Computed binding of a nanobody to ferritin from an unclassified Candidatus Omnitrophota: effects of successive mutations

The target was ferritin from an unclassified Candidatus Omnitrophota, with the sequence: MLSKKIEKALNVQITSENSSAHYYLAMASWCDVNGLPGAARFLYSHAEQERTHMTKLFHYINGTGGHAVVNSFKAPPAIFKSIEQIFKLVYENEKEITGQINDLVDLCLSEKDHSTFNFLQWYVAEQHEEEKLFRDVLDLIKRTGTDGRGLYFIDKEIGSLSSKVATA
The starting binder was a nanobody, numbered sequentially along its chain: EVQLVESGGGLVQTGGSLRLSCTASGSSIVLIDIGWYRQVPGTQYELVAGITLLDDIKYEDSVKGRFTISRDNAKNTLYLQMNSLKPEDTGMYYCAGERMGYLPKSWGQGTQVTVSS

Here is the predicted structure of the unmutated complex.
Amino acid sequence: MLSKKIEKALNVQITSENSSAHYYLAMASWCDVNGLPGAARFLYSHAEQERTHMTKLFHYINGTGGHAVVNSFKAPPAIFKSIEQIFKLVYENEKEITGQINDLVDLCLSEKDHSTFNFLQWYVAEQHEEEKLFRDVLDLIKRTGTDGRGLYFIDKEIGSLSSKVATA
Amino acid sequence: EVQLVESGGGLVQTGGSLRLSCTASGSSIVLIDIGWYRQVPGTQYELVAGITLLDDIKYEDSVKGRFTISRDNAKNTLYLQMNSLKPEDTGMYYCAGERMGYLPKSWGQGTQVTVSS
Repeated sequence: MLSKKIEKALNVQITSENSSAHYYLAMASWCDVNGLPGAARFLYSHAEQERTHMTKLFHYINGTGGHAVVNSFKAPPAIFKSIEQIFKLVYENEKEITGQINDLVDLCLSEKDHSTFNFLQWYVAEQHEEEKLFRDVLDLIKRTGTDGRGLYFIDKEIGSLSSKVATA
Repeated sequence: EVQLVESGGGLVQTGGSLRLSCTASGSSIVLIDIGWYRQVPGTQYELVAGITLLDDIKYEDSVKGRFTISRDNAKNTLYLQMNSLKPEDTGMYYCAGERMGYLPKSWGQGTQVTVSS
């Protein structure tokens, strides 16, 4: 069912999604204790979404004749510099995840694995929405600035975005 | 996978300067804890200067004030400006980094720095 090459690549993706989930959780925690409850709420929700992306892969592999594996990853930092740095890192990471998903799609096509290709289209669509979301957040931060009232406004606006996050 | 390519090494007189470059591909340098290492003959690599994805910078004591690490995110490139070079700075310099803690550290091929008397 799954080729060894595709199974291995999907297992690497599990670790990428799991690591991302933990990074976003660490960022949420930092925001929470640093007076940024809107950003915290948004990032807690997004960390949970990344975990769901990981488990979706997990079940697919096990349901398709493979063996999903839980691998280790390094603990994220506990302390961050600013909300702007956080969202720059999130956006860059989401762009790289998009690249990883696209590489998996290309691998599936080259291996003629149409079942896995079809499964991954959910991720392709999800990444398109995630890149737009985080690009918009960075644009908001850039336009507003993070001094005093700007930071308060940004935090409120980011917090309002948590209700718009699509999830499976 | 992160690929790292160094350049800028060479022969220079004591007191001279060199600028090393390390260009990353396969990942954005902003997501990488990355640094410059030099090899102690017959032993392990030692960190010369490093910068984390949070922009925290660390220098080996012997190079503080003489070397400056920086990166240009738009060019996906890490730099090491080496000033006031001494013969003991001679060695193979490597760029190495790891992406957000889940991939093994990637190493470049190295660039030779030779400081003559």
All structures and binding effects described here were computed with a structure prediction model, and none has been confirmed by experiment.

The first variant carried p.Leu31Asn in CDR1. In the parent, Leu31 packed against the target's helical residues Leu89, Glu92, Asn93 and Glu96. Binding of the target by this binder after p.Leu31Asn was predicted to deteriorate greatly, and the parent was kept. The model gave no reliable placement for Asn31. A likely reason is that the polar asparagine side chain could not replace leucine's greasy contact with the target's Leu89.

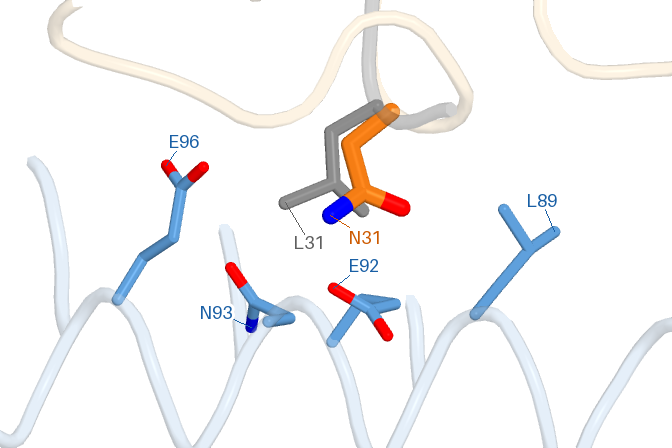
Close-up of p.Leu31Asn laid onto the earlier pose, with the old side chain in gray, the new one in orange and target residues Leu89, Glu92, Asn93 and Glu96 in blue. Here and below, any dashes link polar atoms that lie close in one sampled model; the text goes by what most predictions agree on, which may be fewer bonds.

The next variant carried p.Tyr102Gly in CDR3. Tyr102 had packed against the target's Thr15, Ser16, Ser19 and Phe73, and hydrogen-bonded to its Ser16 and Gln100. With p.Tyr102Gly, this binder was predicted to grip the target far worse, so the mutation was dropped. The position of Gly102 could not be modelled reliably. Glycine has no side chain with which to make the lost contacts, which probably contributed.

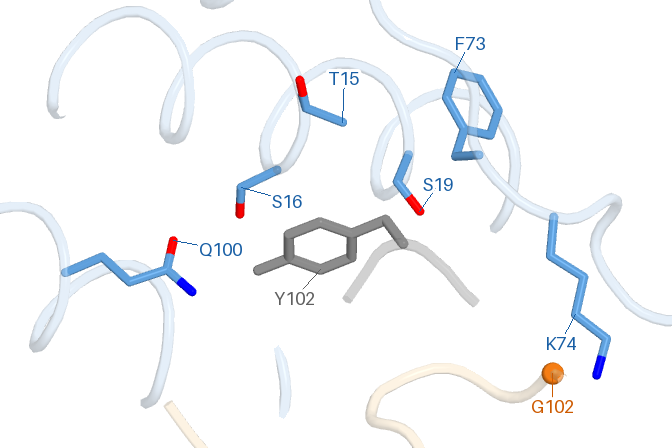
Close-up of p.Tyr102Gly laid onto the earlier pose, with target residues Thr15, Ser16, Ser19, Phe73, Lys74 and Gln100.

The third variant carried p.Pro104Asp, near the end of CDR3, where the proline made no steady contact with the target. Given p.Pro104Asp, the variant was expected to surpass the parent by a wide margin in binding the target, and it became the new parent. Asp104 made no steady contact either, but its neighbors shifted. The backbone of Gly101 gained a hydrogen bond to the target's Tyr23, and Leu103 now packed on the target's Ser72 and Phe73. In exchange, Arg99 no longer packed on Glu96, though their salt bridge remained, and Tyr102 lost its packing on Thr15 and Ser16. The effect was probably indirect, since replacing the rigid proline may have let the loop settle differently.

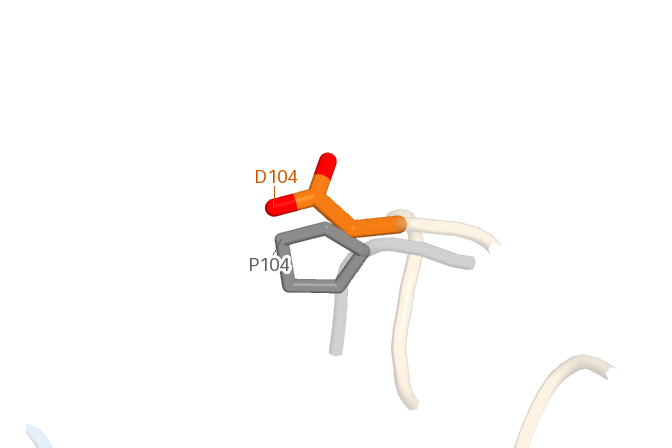
Close-up of p.Pro104Asp, with no target residue close enough to be drawn.

The fourth variant combined p.Ser28Tyr, p.Arg99Tyr and p.Leu103Tyr. In the parent, Ser28 hydrogen-bonded to the target's Glu92 and, through its backbone, to Glu96. Arg99 hydrogen-bonded to the target's Asn93 and formed a salt bridge with Glu96, while Leu103 packed on Ser72, Phe73 and Lys74. In the triple variant, recognition of the target was predicted to be much poorer than in the parent, which was retained. Tyr28 kept the backbone bond and packed on the target's Lys95 and Glu96, Tyr99 only packed on Glu96, and Tyr103 lost Ser72. The Gly101 bond to Tyr23 also disappeared. The loss of arginine's positive charge opposite Glu96 may have contributed, but the three effects cannot be separated.

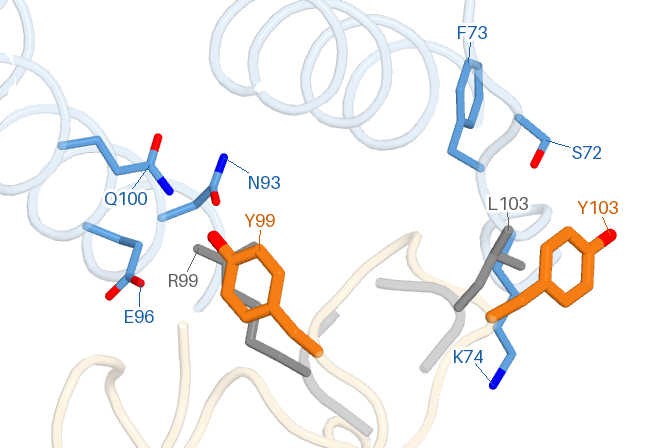
Close-up of p.Leu103Tyr and p.Arg99Tyr, with target residues Ser72, Phe73, Lys74, Asn93, Glu96 and Gln100.

The fifth variant combined p.Ser28Thr, p.Leu31Met and p.Glu98Ile. Ser28 made the bonds just described, Leu31 packed on the target's Glu92, Asn93 and Glu96, and Glu98 formed a salt bridge with the target's Lys74. For this triple mutant, target binding was predicted to be diminished, and the parent stood. Met31 kept the contacts of leucine. Thr28 kept the backbone bond and packed on Glu96 but lost the hydrogen bond to Glu92, and Ile98 made only slight contact with Lys74. The missing bond to Glu92 is one possible cause, though no single mutation can be blamed.

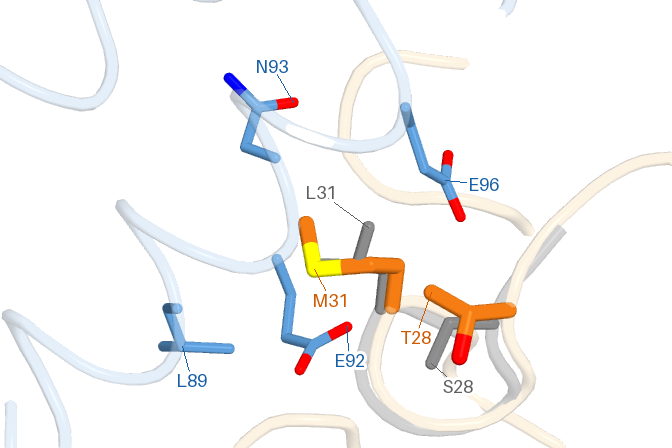
Close-up of p.Leu31Met and p.Ser28Thr, with target residues Leu89, Glu92, Asn93 and Glu96.

The sixth variant combined p.Ser28Arg, p.Asp33Gly and p.Leu54Arg. Ser28 was bonded as before, and Asp33 formed a salt bridge with the target's Lys74. Leu54, in CDR2, packed on the target's Pro77, Phe80 and Gln85, with backbone hydrogen bonds to Lys81 and Gln85. Binding of the target by this binder after the three mutations was predicted to deteriorate greatly, and none was carried forward. None of the new residues could be placed reliably. Removing the negative charge of Asp33 opposite Lys74 may have been part of the problem.

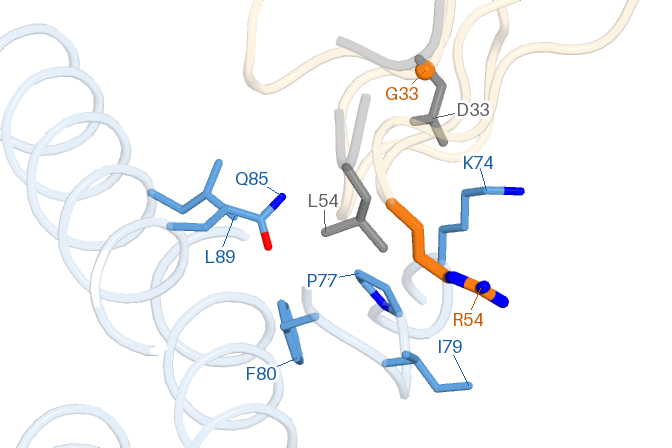
Close-up of p.Leu54Arg and p.Asp33Gly, with target residues Lys74, Pro77, Ile79, Phe80, Gln85 and Leu89.

The seventh variant combined p.Glu98Tyr, p.Arg99Gly and p.Leu103Phe. In the parent, these residues respectively paired with the target's Lys74, bound its Asn93 and Glu96, and packed on its Ser72, Phe73 and Lys74. With these mutations, this binder was predicted to grip the target far worse, and the parent was unchanged. Tyr98 hardly met Lys74, Gly99 made no steady contact, and Phe103 packed on Phe73 alone. The Gly101 bond to Tyr23 was lost as well. As with tyrosine at position 99, losing arginine's charge is a plausible but unisolated cause.

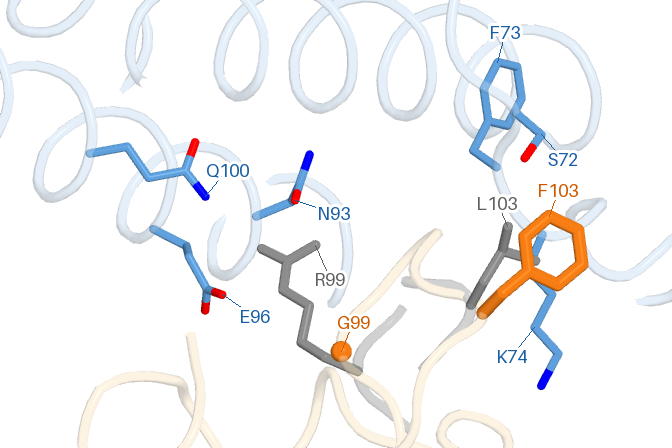
Close-up of p.Leu103Phe and p.Arg99Gly, with target residues Ser72, Phe73, Lys74, Asn93, Glu96 and Gln100.

The eighth variant carried p.Thr52Asp in CDR2, where threonine had no steady contact with the target. Given p.Thr52Asp, the variant was expected to roughly equal the parent in binding the target, and the mutation was not adopted. Asp52 also made no steady contact. Nearby, Leu54 exchanged packing on the target's Pro77 for packing on Lys81, and Leu53 lost its packing on Leu89. The small effect is consistent with a side chain that does not itself meet the target.

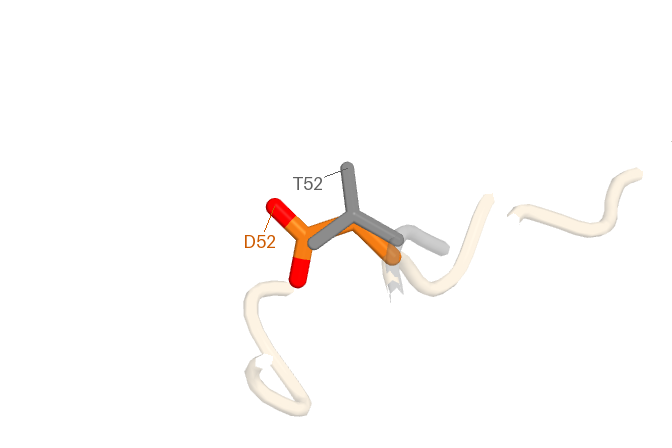
Close-up of p.Thr52Asp, with no target residue close enough to be drawn.

The ninth variant carried p.Met100Tyr in CDR3. Met100 had packed on the target's Tyr23 and Asn93. In the p.Met100Tyr variant, recognition of the target was predicted to be much poorer than in the parent, which was kept. Tyr100 packed on the target's Ser19, Tyr23, Lys74, Ala75 and Pro76, and its side chain hydrogen-bonded to the backbone of Ser19 and Tyr23. However, Gly101 lost its backbone bonds to Tyr23 and Lys74, and Leu103 lost Lys74. The larger, rigid ring probably displaced the loop, at a cost its new contacts did not repay.

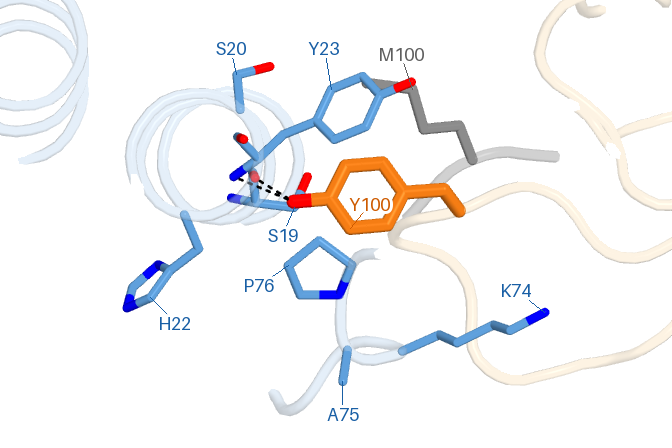
Close-up of p.Met100Tyr, with target residues Ser19, Ser20, His22, Tyr23, Lys74, Ala75 and Pro76.

The tenth variant combined p.Ser27Ala in CDR1 with p.Leu53Trp in CDR2. Ser27 had hydrogen-bonded to the target's Glu96, and Leu53 had packed on its Leu89. For this double mutant, target binding was predicted to be greatly diminished, and neither mutation was kept. Trp53 packed on the target's Tyr23, Pro77 and Leu89, but Ala27 made only marginal contact with Glu96, and Leu54 no longer packed on Gln85. Alanine's side chain cannot hydrogen-bond, which may explain part of the loss; the share due to tryptophan is unknown.

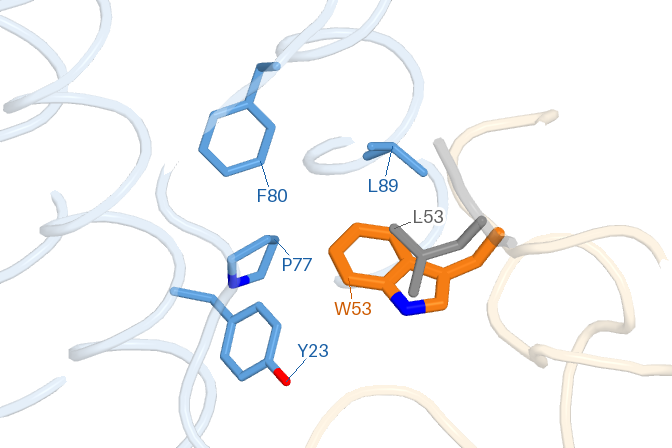
Close-up of p.Leu53Trp, with target residues Tyr23, Pro77, Phe80 and Leu89.

The eleventh variant combined p.Leu31Phe, p.Leu53Ala and p.Tyr102Phe. In the parent, Leu31 packed on the target's Glu92, Asn93 and Glu96, and Leu53 on its Leu89, while Tyr102 by now only grazed Lys74 and Gln100. Binding of the target by this binder after these mutations was predicted to deteriorate greatly, and the parent remained in place. None of the three new side chains was modelled reliably. Alanine at position 53 is probably too small to cover Leu89 well, but its effect was not isolated.

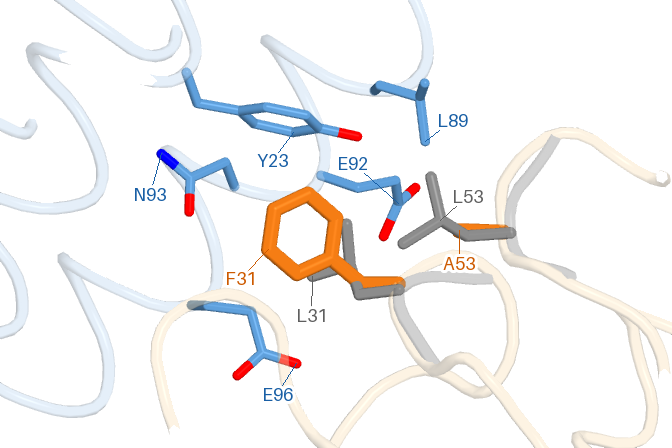
Close-up of p.Leu31Phe and p.Leu53Ala, with target residues Tyr23, Leu89, Glu92, Asn93 and Glu96.

The twelfth variant carried p.Gly101Ile in CDR3. Gly101 had formed backbone hydrogen bonds with the target's Tyr23 and Lys74. With p.Gly101Ile, this binder was predicted to grip the target worse, and glycine was retained. Ile101 packed on the target's Ser16 but lost both backbone bonds. Arg99 also lost its bond to Asn93, and Leu103 its packing on Ser72. A bulky side chain probably does not fit where the loop runs so close to the target.

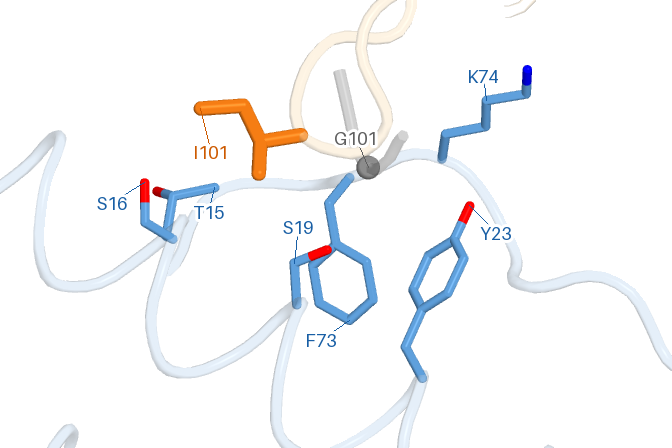
Close-up of p.Gly101Ile, with target residues Thr15, Ser16, Ser19, Tyr23, Phe73 and Lys74.

The thirteenth variant combined p.Ile32Phe in CDR1 with p.Leu53Phe in CDR2. Ile32 had no steady contact with the target, and Leu53 packed on its Leu89. Given these two mutations, the variant was expected to surpass the parent in binding the target, and both were carried forward. Phe32 still made no steady contact. Phe53 packed on the target's Pro77 as well as Leu89, and Tyr102 gained a hydrogen bond to Gln100. The broader aromatic side chain at position 53 may account for some of the gain, although the contribution of Phe32 is unresolved.

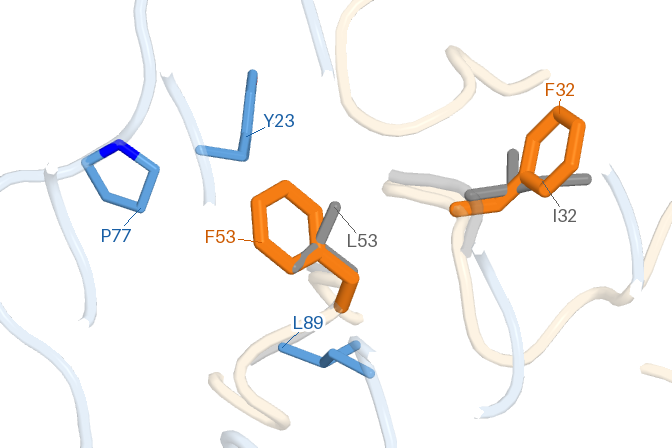
Close-up of p.Leu53Phe and p.Ile32Phe, with target residues Tyr23, Pro77 and Leu89.

The fourteenth variant combined p.Ser28Leu, p.Leu31Val and p.Gly101Asn. Ser28 and Gly101 held their earlier hydrogen bonds, and Leu31 packed on the target's Leu89, Glu92, Asn93 and Glu96. In this variant, recognition of the target was predicted to be much poorer than in the parent, which was kept. Leu28 retained only the backbone bond to Glu96 and packed on Lys95 and Glu96. Val31 lost Leu89 and Asn93, and Asn101 exchanged its backbone bonds for contact with Ser19. Several neighbors gained contacts, without rescuing the prediction. Valine's shorter side chain may have contributed, but the mutations were not separated.

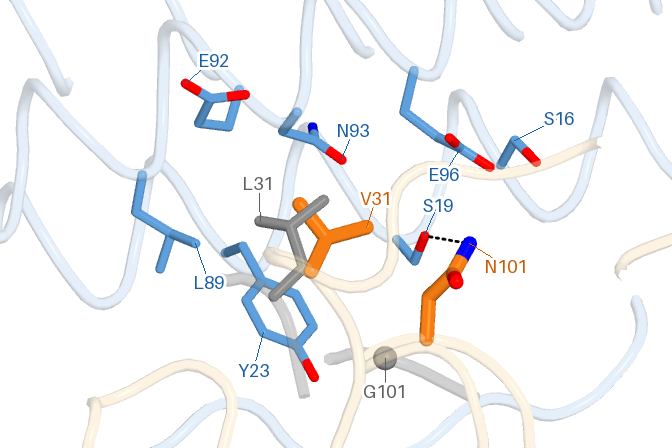
Close-up of p.Gly101Asn and p.Leu31Val, with target residues Ser16, Ser19, Tyr23, Leu89, Glu92, Asn93 and Glu96.

The fifteenth variant combined p.Thr52Asp with p.Tyr102Arg. Thr52 lacked steady contact, and Tyr102 hydrogen-bonded to the target's Gln100. For this double mutant, target binding was predicted to be broadly preserved, and the parent was not replaced. Asp52 again made no steady contact, and Arg102 only brushed Lys74. The bond to Gln100 therefore seems to have mattered little.

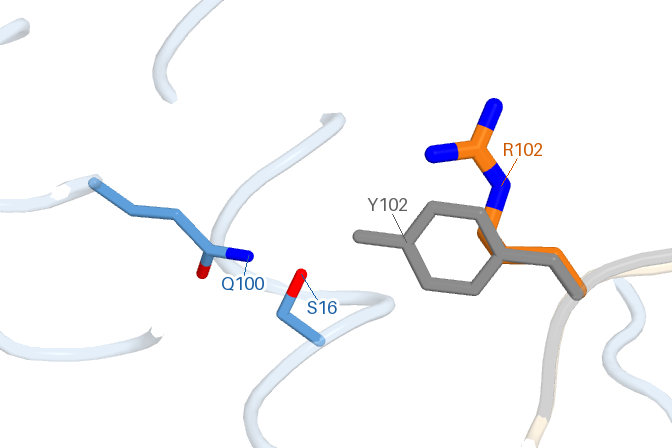
Close-up of p.Tyr102Arg, with target residues Ser16 and Gln100.

The sixteenth variant combined p.Leu54Asp with p.Gly101Arg. Leu54 packed on the target's Pro77, Phe80 and Gln85, with backbone bonds to Lys81 and Gln85, and Gly101 bonded to Tyr23 and Lys74. Binding of the target by this binder after both mutations was predicted to deteriorate greatly, and neither was kept. Asp54 held only Lys81. Arg101 kept the backbone bonds and added many contacts, including a salt bridge with Glu96, yet Arg99 and Met100 lost Asn93. The large arginine may have crowded its neighbors.

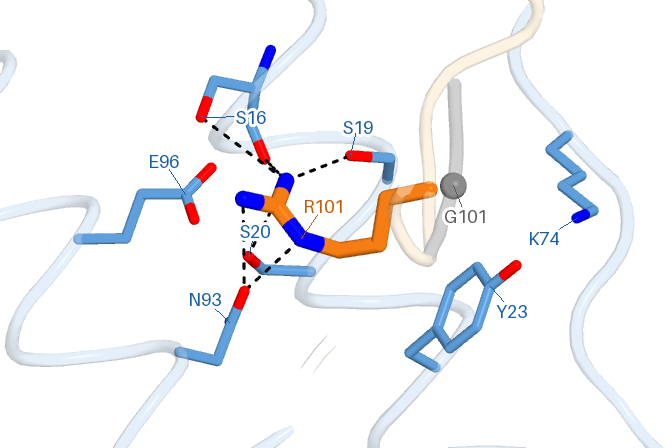
Close-up of p.Gly101Arg, with target residues Ser16, Ser19, Ser20, Tyr23, Lys74, Asn93 and Glu96.

The seventeenth variant combined p.Leu54Thr, p.Glu98Thr and p.Tyr102Arg. Leu54 had the contacts just given, Glu98 paired with the target's Lys74, and Tyr102 bonded to Gln100. With these mutations, this binder was predicted to grip the target better, and all three were adopted. Thr54 kept Phe80, Gln85 and both backbone bonds, losing only Pro77. Thr98 made no steady contact, and Arg102 barely reached Lys74. The contacts do not explain the gain, nor show which mutation produced it.

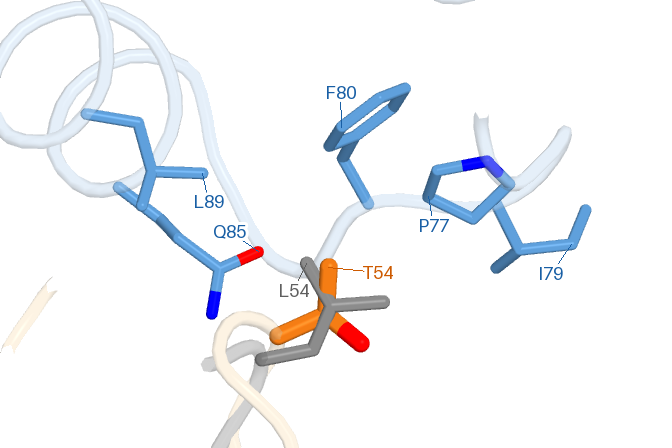
Close-up of p.Leu54Thr, with target residues Pro77, Ile79, Phe80, Gln85 and Leu89.

This last variant was the best overall, predicted to bind far better than the starting binder. It carried p.Ile32Phe, p.Leu53Phe, p.Leu54Thr, p.Glu98Thr, p.Tyr102Arg and p.Pro104Asp: EVQLVESGGGLVQTGGSLRLSCTASGSSIVLFDIGWYRQVPGTQYELVAGITFTDDIKYEDSVKGRFTISRDNAKNTLYLQMNSLKPEDTGMYYCAGTRMGRLDKSWGQGTQVTVSS

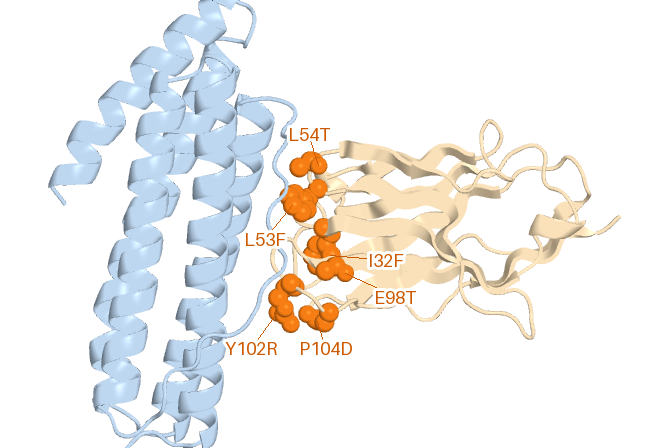
The whole final complex, with the target in pale blue, the binder in pale orange and the side chains that differ from the start as orange spheres.

The predictions favor a binder that meets the target's acidic helix with small polar groups and one positive charge. Ser27 and Ser28 bond to Glu96, and every replacement tried there fell within a losing combination. Arg99 serves Asn93 and Glu96, and both variants lacking it did much worse, though always alongside other mutations. Leu31 appears to need a medium-sized, greasy side chain: asparagine alone was very costly, and methionine, phenylalanine and valine appeared only in losing combinations.

In CDR3, position 101 favors glycine, because isoleucine alone was harmful and asparagine and arginine also accompanied losses. Met100 should not become tyrosine. Leu103 packs on the target's Ser72, Phe73 and Lys74, and its aromatic replacements appeared only in losing combinations. Aspartate at position 104 gave a large predicted gain on its own without touching the target, so residues beside the interface deserve attention too.

In CDR2, phenylalanine at position 53 suits the target's Leu89 and Pro77, whereas alanine and tryptophan came with losses. Position 54 accepted threonine, while arginine and aspartate there accompanied large losses. The salt bridge from Glu98 to Lys74 seems dispensable, since threonine was accepted, and arginine was tolerated at position 102 once Asp104 was present. Above all, added contacts did not guarantee a better prediction: Tyr100 and Arg101 both gained many while disturbing their neighbors.